Nanobody mutations against a Rotaria socialis Cdc37 protein

A tryptophan stood out on the mostly helical binding site of the target, a Cdc37 Hsp90 binding domain-containing protein from Rotaria socialis. The binder was a 117-residue nanobody. All structures and outcomes here were computed predictions, and none was checked by experiment.

Target sequence: MVGMIVLRVVQQNQLNLEKYGKCLDFDKSQQILEENIVLVCQEAYDYLVRWSINIAMDDDFVGMARVSNQALVIEFILKLIKNKKDGTIECTKAFFRRILTDGRYREDFRSEHHMLEQHINKRAQQQNGTVEAEDEKD

Starting nanobody: QVQLQESGGGLVQPGGSLRLSCAASGSIRRSLFVGWYRQAPGKQREPVAISDSLGDTFYAEPVKGRFTISRDNAQNKVYLQMNSLKPEDTAVYYCWLQDGRTLEQSWGQGTQVTVSS

In silico complex, binder last:
Amino acid sequence: MVGMIVLRVVQQNQLNLEKYGKCLDFDKSQQILEENIVLVCQEAYDYLVRWSINIAMDDDFVGMARVSNQALVIEFILKLIKNKKDGTIECTKAFFRRILTDGRYREDFRSEHHMLEQHINKRAQQQNGTVEAEDEKD
Amino acid sequence: QVQLQESGGGLVQPGGSLRLSCAASGSIRRSLFVGWYRQAPGKQREPVAISDSLGDTFYAEPVKGRFTISRDNAQNKVYLQMNSLKPEDTAVYYCWLQDGRTLEQSWGQGTQVTVSS
Repeated sequence: MVGMIVLRVVQQNQLNLEKYGKCLDFDKSQQILEENIVLVCQEAYDYLVRWSINIAMDDDFVGMARVSNQALVIEFILKLIKNKKDGTIECTKAFFRRILTDGRYREDFRSEHHMLEQHINKRAQQQNGTVEAEDEKD
Repeated sequence: QVQLQESGGGLVQPGGSLRLSCAASGSIRRSLFVGWYRQAPGKQREPVAISDSLGDTFYAEPVKGRFTISRDNAQNKVYLQMNSLKPEDTAVYYCWLQDGRTLEQSWGQGTQVTVSS
């Protein structure tokens, strides 16, 4: 049951989630995650994606790109955790080391981020279409 | 900050029904989450039923199948239909909203629901 667990993570970590989601660079992102390792979880990813969709619904595509980038960072770390025997801290450090040093890995990340942005924009447009239809019927 | 005001609480017998309403002073249409929490005496406040901006709904296990959340975006109202009420549902029920842009949370003052013979 992902929905209620997401709310629990939000309730306990809202200030750090907001700070992390608005962060603009990898060095600061790494610091926040290492200091708040509970954020490296599926629930935080799900929350940040939902937040990104709401930002896109208001046509703030720069803000959407920023928050969705931060969601994708968590997803990449979670993939490392799933595929390795290392703990969450070690996988977090490994992601940031690799994204800073491996150009092919950075290109893969950017490609996946572009795909995520397209998905988020599509969901935001679908939701805005429903809202506009409801307003017209009024 | 959106202001929330609950209504519809009261005393009801086991097996009975109540419908809670929450009036919002601003738009709920684009909230990230809106819904209901409850707090029984001596216990922590816990989520009960939540509606998100994408149309998904989430329920706590003890209330699944008995409670239904709904919203009226045009009137900025959120509802909780509570059926088959049990004494363990006795609590103060709070309306809750999280803004979709700023993530700010808003809470109502609460409405008492008492399920007793």

Numbering ran sequentially along each chain, with no antibody scheme. At the start, the binder's CDR1 touched target Tyr47, Arg50 and Asp58, while CDR2 reached the target's N-terminal helix, Arg50 and Asn54. CDR3 lay against target Gln14, Glu18 and Trp51. Each mutant was built from and compared with the reference, the best design up to that point.

Mutant 1. D52N changed a CDR2 aspartate that formed a salt bridge with target Arg50, and G100P changed a CDR3 glycine that grazed target Trp51 and Asn54. The mutant's predicted grip on the target loosened greatly, and the starting design remained the reference. No reliable complex emerged. Neutralising the aspartate may have cost the salt bridge, or proline may have distorted the loop, but the two effects were not separable.

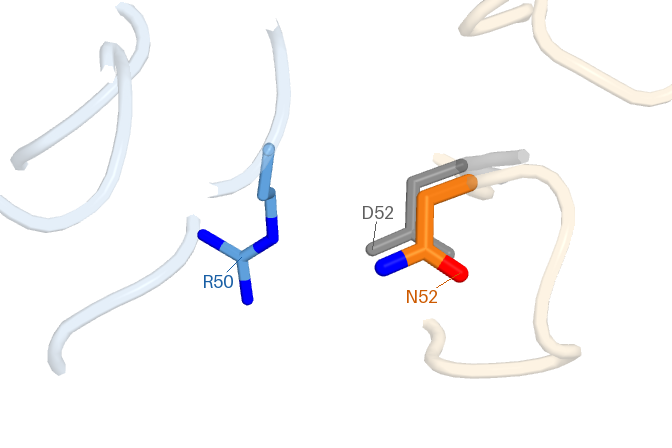
D52N is overlaid on the earlier design's pose beside target Arg50, with the old side chain gray, the new one orange and the target residue blue. These views use one predicted model apiece and draw its polar contacts as dashes; the description keeps to bonds found in a majority of the models.

Mutant 2. Y59I replaced a CDR2 tyrosine that only brushed target Met4. Under this mutation, modelled binding was better, and the mutant became the reference. Ile59 made no persistent contact with the target, so the contacts did not explain the gain.

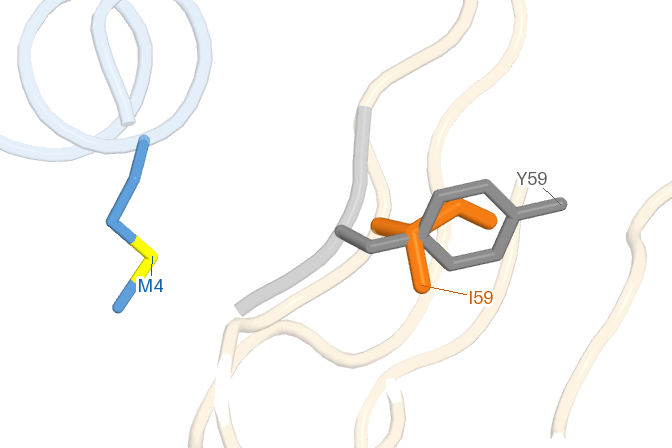
Y59I is shown with target Met4.

Mutant 3. R30G, F58Y and G100R were combined. Binder Arg30, in CDR1, had packed against target Met57, hydrogen-bonded to its backbone and formed a salt bridge with Asp58. Binder Phe58, in CDR2, had rested on target Gly3 and Met4, and binder Gly100 had skimmed target Trp51, Asn54 and Ile55. Adding these mutations was expected to make binding far weaker, and they were dropped. The binder could not be placed with confidence. Loss of the Arg30 interactions and crowding at position 100 were both plausible causes.

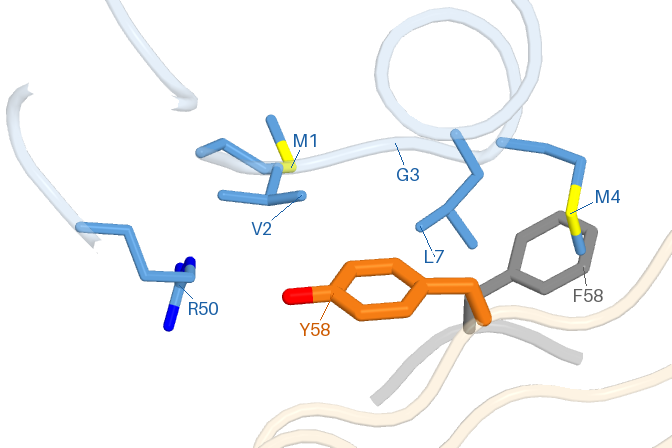
F58Y is shown near target Val2, Gly3, Met4, Leu7 and Arg50.

Mutant 4. L32I and L103I exchanged two leucines for their beta-branched isomer. In CDR1, Leu32 had contacted target Tyr47 and Arg50. In CDR3, Leu103 had lain against target Glu18, Tyr47 and Trp51, with a backbone hydrogen bond to Gln14. Relative to the reference, the pair made the predicted interaction weaker, and it was not kept. Ile32 added target Trp51, whereas Ile103 lost target Tyr47 and retained the rest. Binder Asp56 and Gln105 gained hydrogen bonds to the target's Met1 backbone and Gln14, respectively. These mixed changes offered no clear reason for the decline.

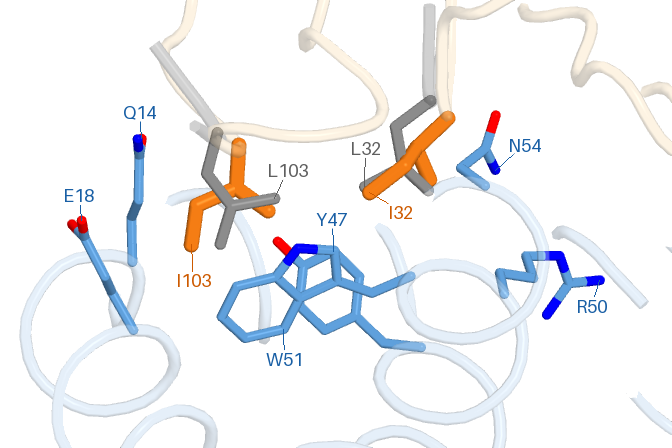
L103I and L32I are shown among target Gln14, Glu18, Tyr47, Arg50 and Trp51.

Mutant 5. R101F and L103A both fell in CDR3. The backbone of Arg101 had hydrogen-bonded to target Trp51, and Leu103 had covered target Glu18, Tyr47 and Trp51. Computed affinity decreased sharply from that of the reference, which stayed in place. The model gave no dependable binding mode. Alanine was perhaps too small to cover the target's aromatic rings, although the phenylalanine could also have contributed.

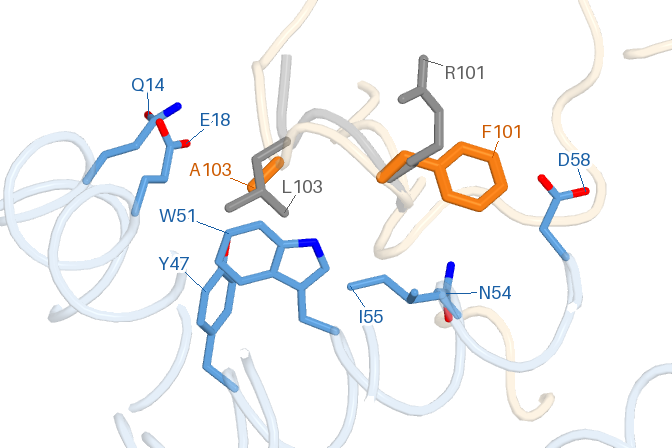
L103A and R101F are shown with target residues including Glu18, Tyr47, Trp51 and Asp58.

Mutant 6. S31N, F58W and R101Y altered one residue in each CDR. Ser31 had lightly touched target Asn54, Phe58 had sat on target Gly3 and Met4, and Arg101 had made its backbone hydrogen bond to target Trp51. Predicted affinity improved, and all three mutations were carried forward. Tyr101 kept the backbone bond, packed against target Ile55, Asp58 and Asp60, and hydrogen-bonded to Asp60. Trp58 contacted target Val2 and Gly3, binder Asp56 also reached Val2, and Asn31 stayed peripheral. A ring with a polar tip seemed well suited to the partly hydrophobic, partly acidic patch facing position 101, but its share of the gain was not isolated.

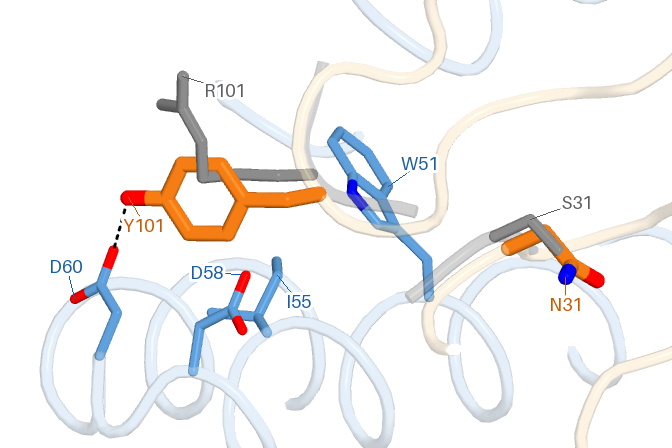
R101Y and S31N are shown with target Trp51, Ile55, Asp58 and Asp60.

Mutant 7. T57L replaced a CDR2 threonine that had no lasting contact with the target. The modelled grip loosened markedly, and the mutation was discarded. Leu57 made no lasting contact either, leaving the loss unexplained at the interface. The small, polar threonine may have helped to shape CDR2.

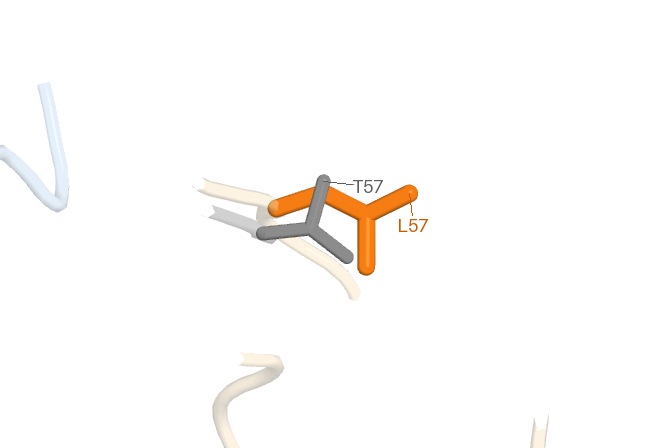
T57L is shown with no target residue close enough to be drawn.

Mutant 8. R30Y and D56S removed two charges. Binder Arg30 had paired with target Asp58 and hydrogen-bonded to Asn128 and the Met57 backbone. Asp56, in CDR2, had touched target Val2 and formed a salt bridge with Arg50. Predicted binding was much worse, so the reference stood. No trustworthy pose was found. Neither replacement could form a salt bridge, which suggested that one or both charge pairs mattered.

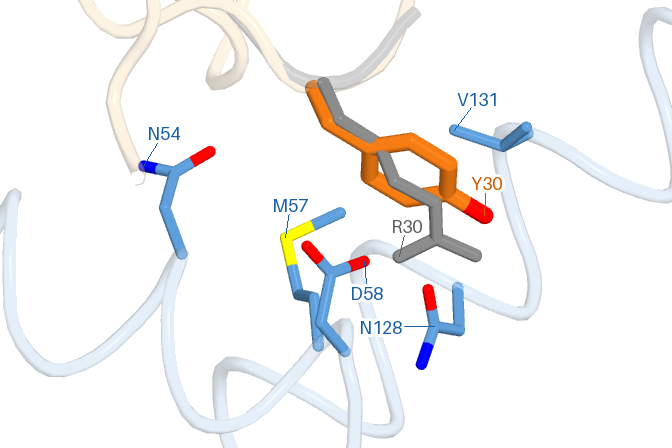
R30Y is overlaid on the earlier design's pose near target Met57, Asp58 and Asn128.

Mutant 9. S53N and L54F changed neighbours in CDR2. Ser53 had hydrogen-bonded to target Asn54 and, through its backbone, to Gln127, while Leu54 had nestled against target Arg50, Ile53 and Gln127. Adding the pair was predicted to make binding tighter, and this mutant became the reference. Asn53 and Phe54 kept the same partners. The larger ring may have filled the space more fully, or the amide may have bonded at a better angle.

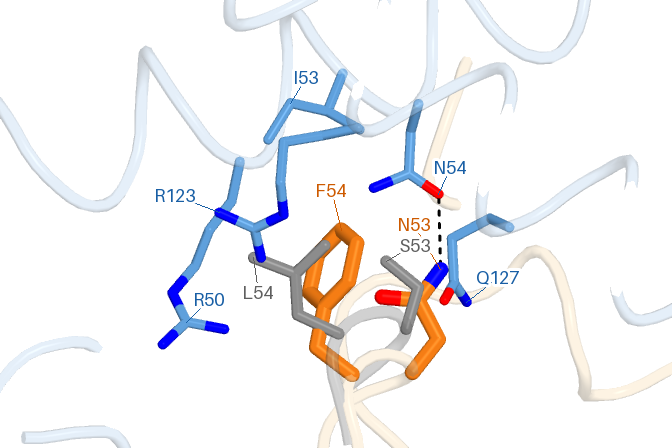
L54F and S53N are shown with target Arg50, Ile53, Asn54, Arg123 and Gln127.

Mutant 10. R29Q changed a CDR1 arginine that leaned on target Val131, and L103V shortened the leucine lying on target Glu18, Tyr47 and Trp51. Relative to the reference, the computed interaction was stronger, and both mutations were kept. Gln29 only grazed target Met57, and Val103 held target Glu18 and Trp51 but gave up Tyr47. Binder Leu32 gained packing with target Trp51, as did binder Gln98 with target Tyr47, while binder Phe33 and Trp58 lost target Val10 and Val2, respectively. Neighbours may have compensated for the smaller valine. Ile103 had also lost target Tyr47 in mutant 4, so that contact alone did not appear to decide the outcome.

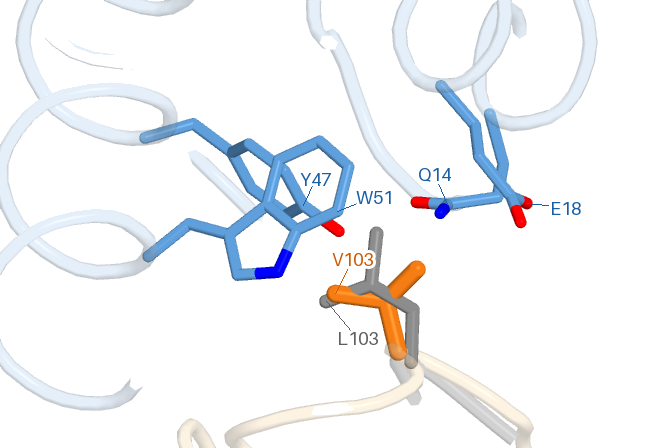
L103V is shown with target Gln14, Glu18, Tyr47 and Trp51.

Mutant 11. R30M replaced the arginine bonded to target Asp58 and the Met57 backbone, and G100D replaced the glycine that skimmed target Trp51, Asn54 and Ile55. Predicted affinity decreased steeply, and the reference was retained. The complex was too uncertain for contacts to be read. Removing a positive charge and adding a negative one probably suited the region around target Asp58 poorly, and position 100 may have lacked room for a side chain.

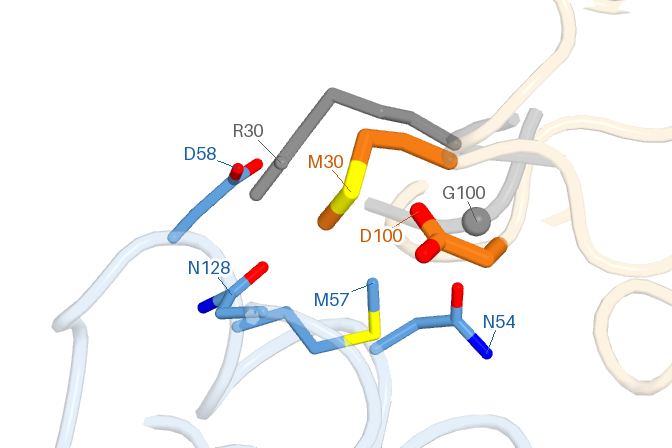
R30M and G100D are overlaid on the earlier design's pose with target Asn54, Met57, Asp58 and Asn128.

Mutant 12. W58F restored the original phenylalanine where Trp58 had contacted target Gly3 and Leu7. Y101K replaced the tyrosine that spanned target Ile55, Asp58 and Asp60. Modelled affinity was greatly reduced, and neither mutation was kept. Phe58 touched target Val2, Gly3 and Leu7. Lys101 retained the backbone bond to target Trp51 and formed a salt bridge with Asp58, but lost Ile55 and Asp60. Binder Arg30 meanwhile lost its own bridge to target Asp58. Lysine may have competed for that carboxylate while covering less surface, though the smaller ring at position 58 could not be excluded as a cause.

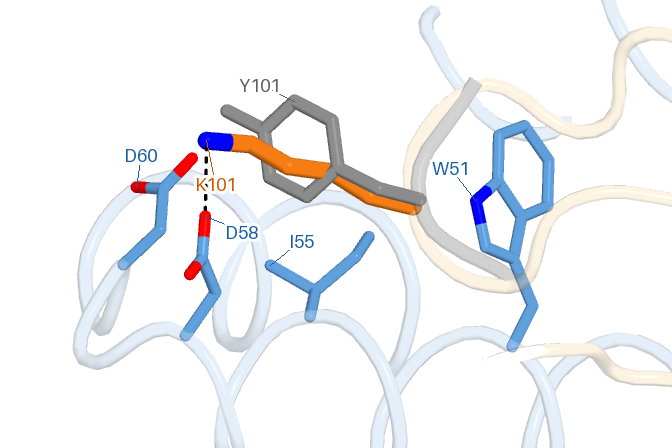
Y101K is shown with target Trp51, Ile55, Asp58 and Asp60.

Mutant 13. F54Y, T57I and Y101W each enlarged a side chain. Phe54 had packed against target Arg50, Ile53 and Gln127, Thr57 had brushed target Val2, and Tyr101 had hydrogen-bonded to target Asp60. The predicted grip loosened severely, and the set was rejected. No convincing pose remained. Tryptophan lacked the tyrosine hydroxyl, but mutant 7 had shown that a change at position 57 could be very costly by itself, so the cause stayed open.

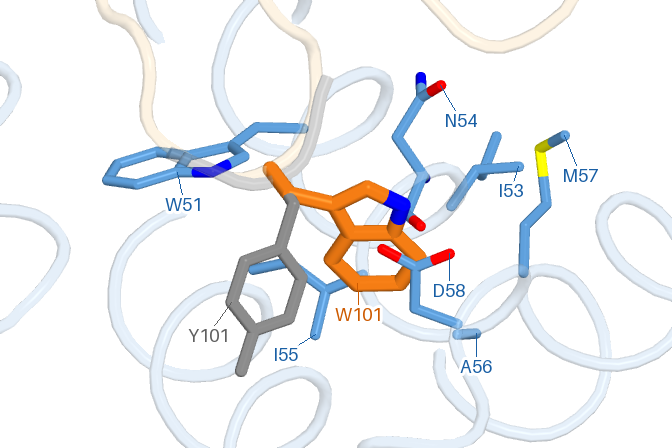
Y101W is overlaid on the earlier design's pose near target Trp51, Asn54, Ile55 and Asp58.

Mutant 14. W58F was combined with Q98L and Q105D in CDR3. Trp58 had rested on target Gly3 and Leu7, Gln98 had hydrogen-bonded to target Gln14 and Tyr47, and Gln105 had grazed target Val10 and Gln14. Under these mutations, computed binding was far worse, and the reference was unchanged. Leu98 still packed against target Tyr47 but lost both hydrogen bonds. Phe58 kept only target Gly3, Asp105 just reached target Gln14, and binder Phe33 lost target Ile5. The missing hydrogen bonds and thinner packing on the N-terminal helix were both likely contributors.

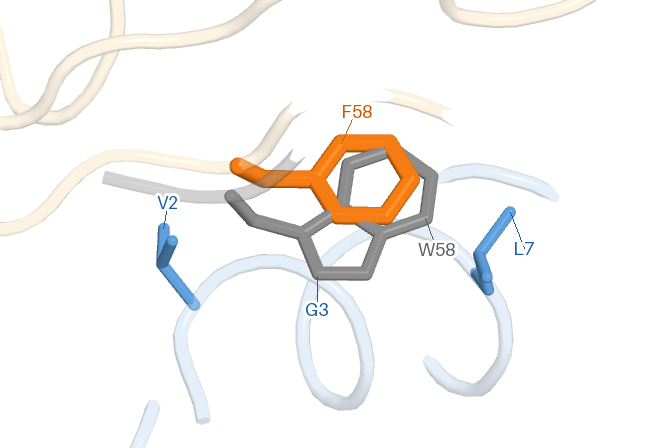
W58F is shown with target Val2, Gly3 and Leu7.

Mutant 15. R30W, F54Y and Y101R were made together. Arg30 had engaged target Met57 and Asp58, Phe54 had lain on target Arg50, Ile53 and Gln127, and Tyr101 had covered target Ile55, Asp58 and Asp60. Adding the three was expected to make binding much weaker, and none was adopted. The binder's placement was unreliable. The new arginine evidently did not rescue the design, possibly because it could not stand in for Arg30, although the hydroxyl added at position 54 was also suspect.

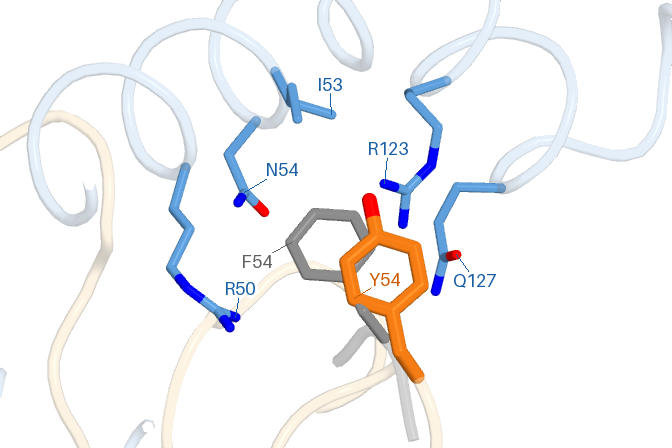
F54Y is overlaid on the earlier design's pose with target Arg50, Ile53, Asn54, Arg123 and Gln127.

Mutant 16. F33R replaced a CDR1 phenylalanine seated among target Val2, Ile5, Val6 and Tyr47. Relative to the reference, it made the predicted interaction far weaker and was dropped. The model settled on no credible complex. The likely reason was that a flexible, charged side chain fitted poorly into a hydrophobic cluster with no acidic partner.

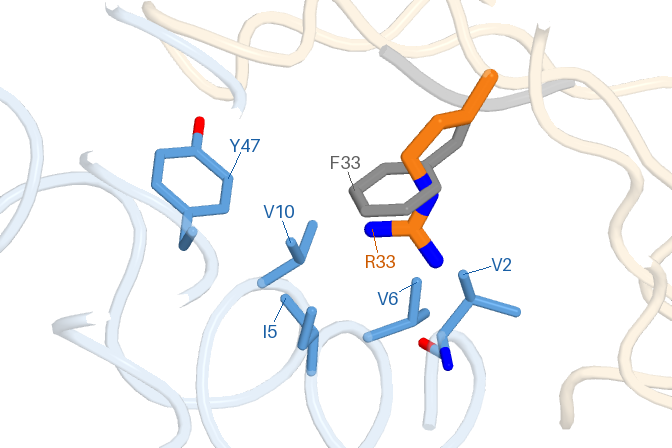
F33R is overlaid on the earlier design's pose among target Val2, Ile5, Val6, Val10 and Tyr47.

The best design overall was mutant 10, which carried R29Q, S31N, S53N, L54F, F58W, Y59I, R101Y and L103V. Its interface was modelled with confidence, and its predicted binding was far better than that of the starting nanobody.

Final nanobody: QVQLQESGGGLVQPGGSLRLSCAASGSIQRNLFVGWYRQAPGKQREPVAISDNFGDTWIAEPVKGRFTISRDNAQNKVYLQMNSLKPEDTAVYYCWLQDGYTVEQSWGQGTQVTVSS

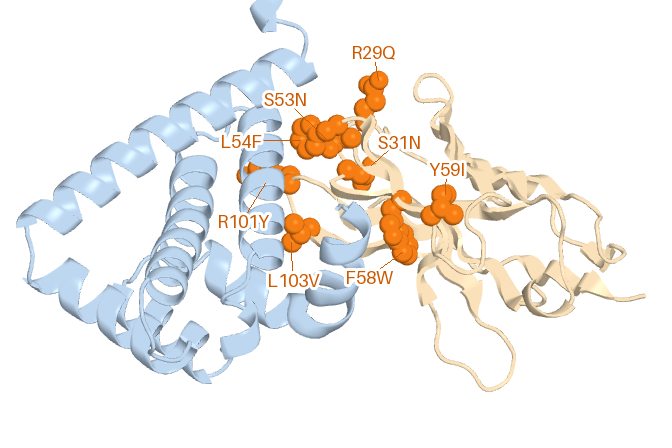
The final complex is shown with the target pale blue, the binder pale orange and the side chains that differ from the start as orange spheres.

The predictions favored hydrophobic cover for the target's N-terminal helix and its aromatic pair, Tyr47 and Trp51. Binder Phe33 and Trp58 covered the helix, supported by Pro47, Ile50 and Trp96, while binder Leu32 and Val103 lay against the aromatic pair. Rings were also favored at binder position 54, with phenylalanine against target Arg50, Ile53 and Gln127, and at 101, with tyrosine reaching target Ile55 and Asp60.

Around that packing, the favored designs had matched polar partners: binder Arg30 for target Asp58, binder Asp52 and Asp56 for target Arg50, binder Asn53 for target Asn54, and binder Gln98 for target Gln14 and Tyr47. The clearest things to avoid in the binder were arginine at 33 and leucine at 57, each tested alone. Replacing Arg30, Gln98, Gly100 or Tyr101, neutralising Asp52 or Asp56, returning to phenylalanine at 58, or using tyrosine at 54 or alanine at 103 also went with large predicted losses, though always alongside other mutations.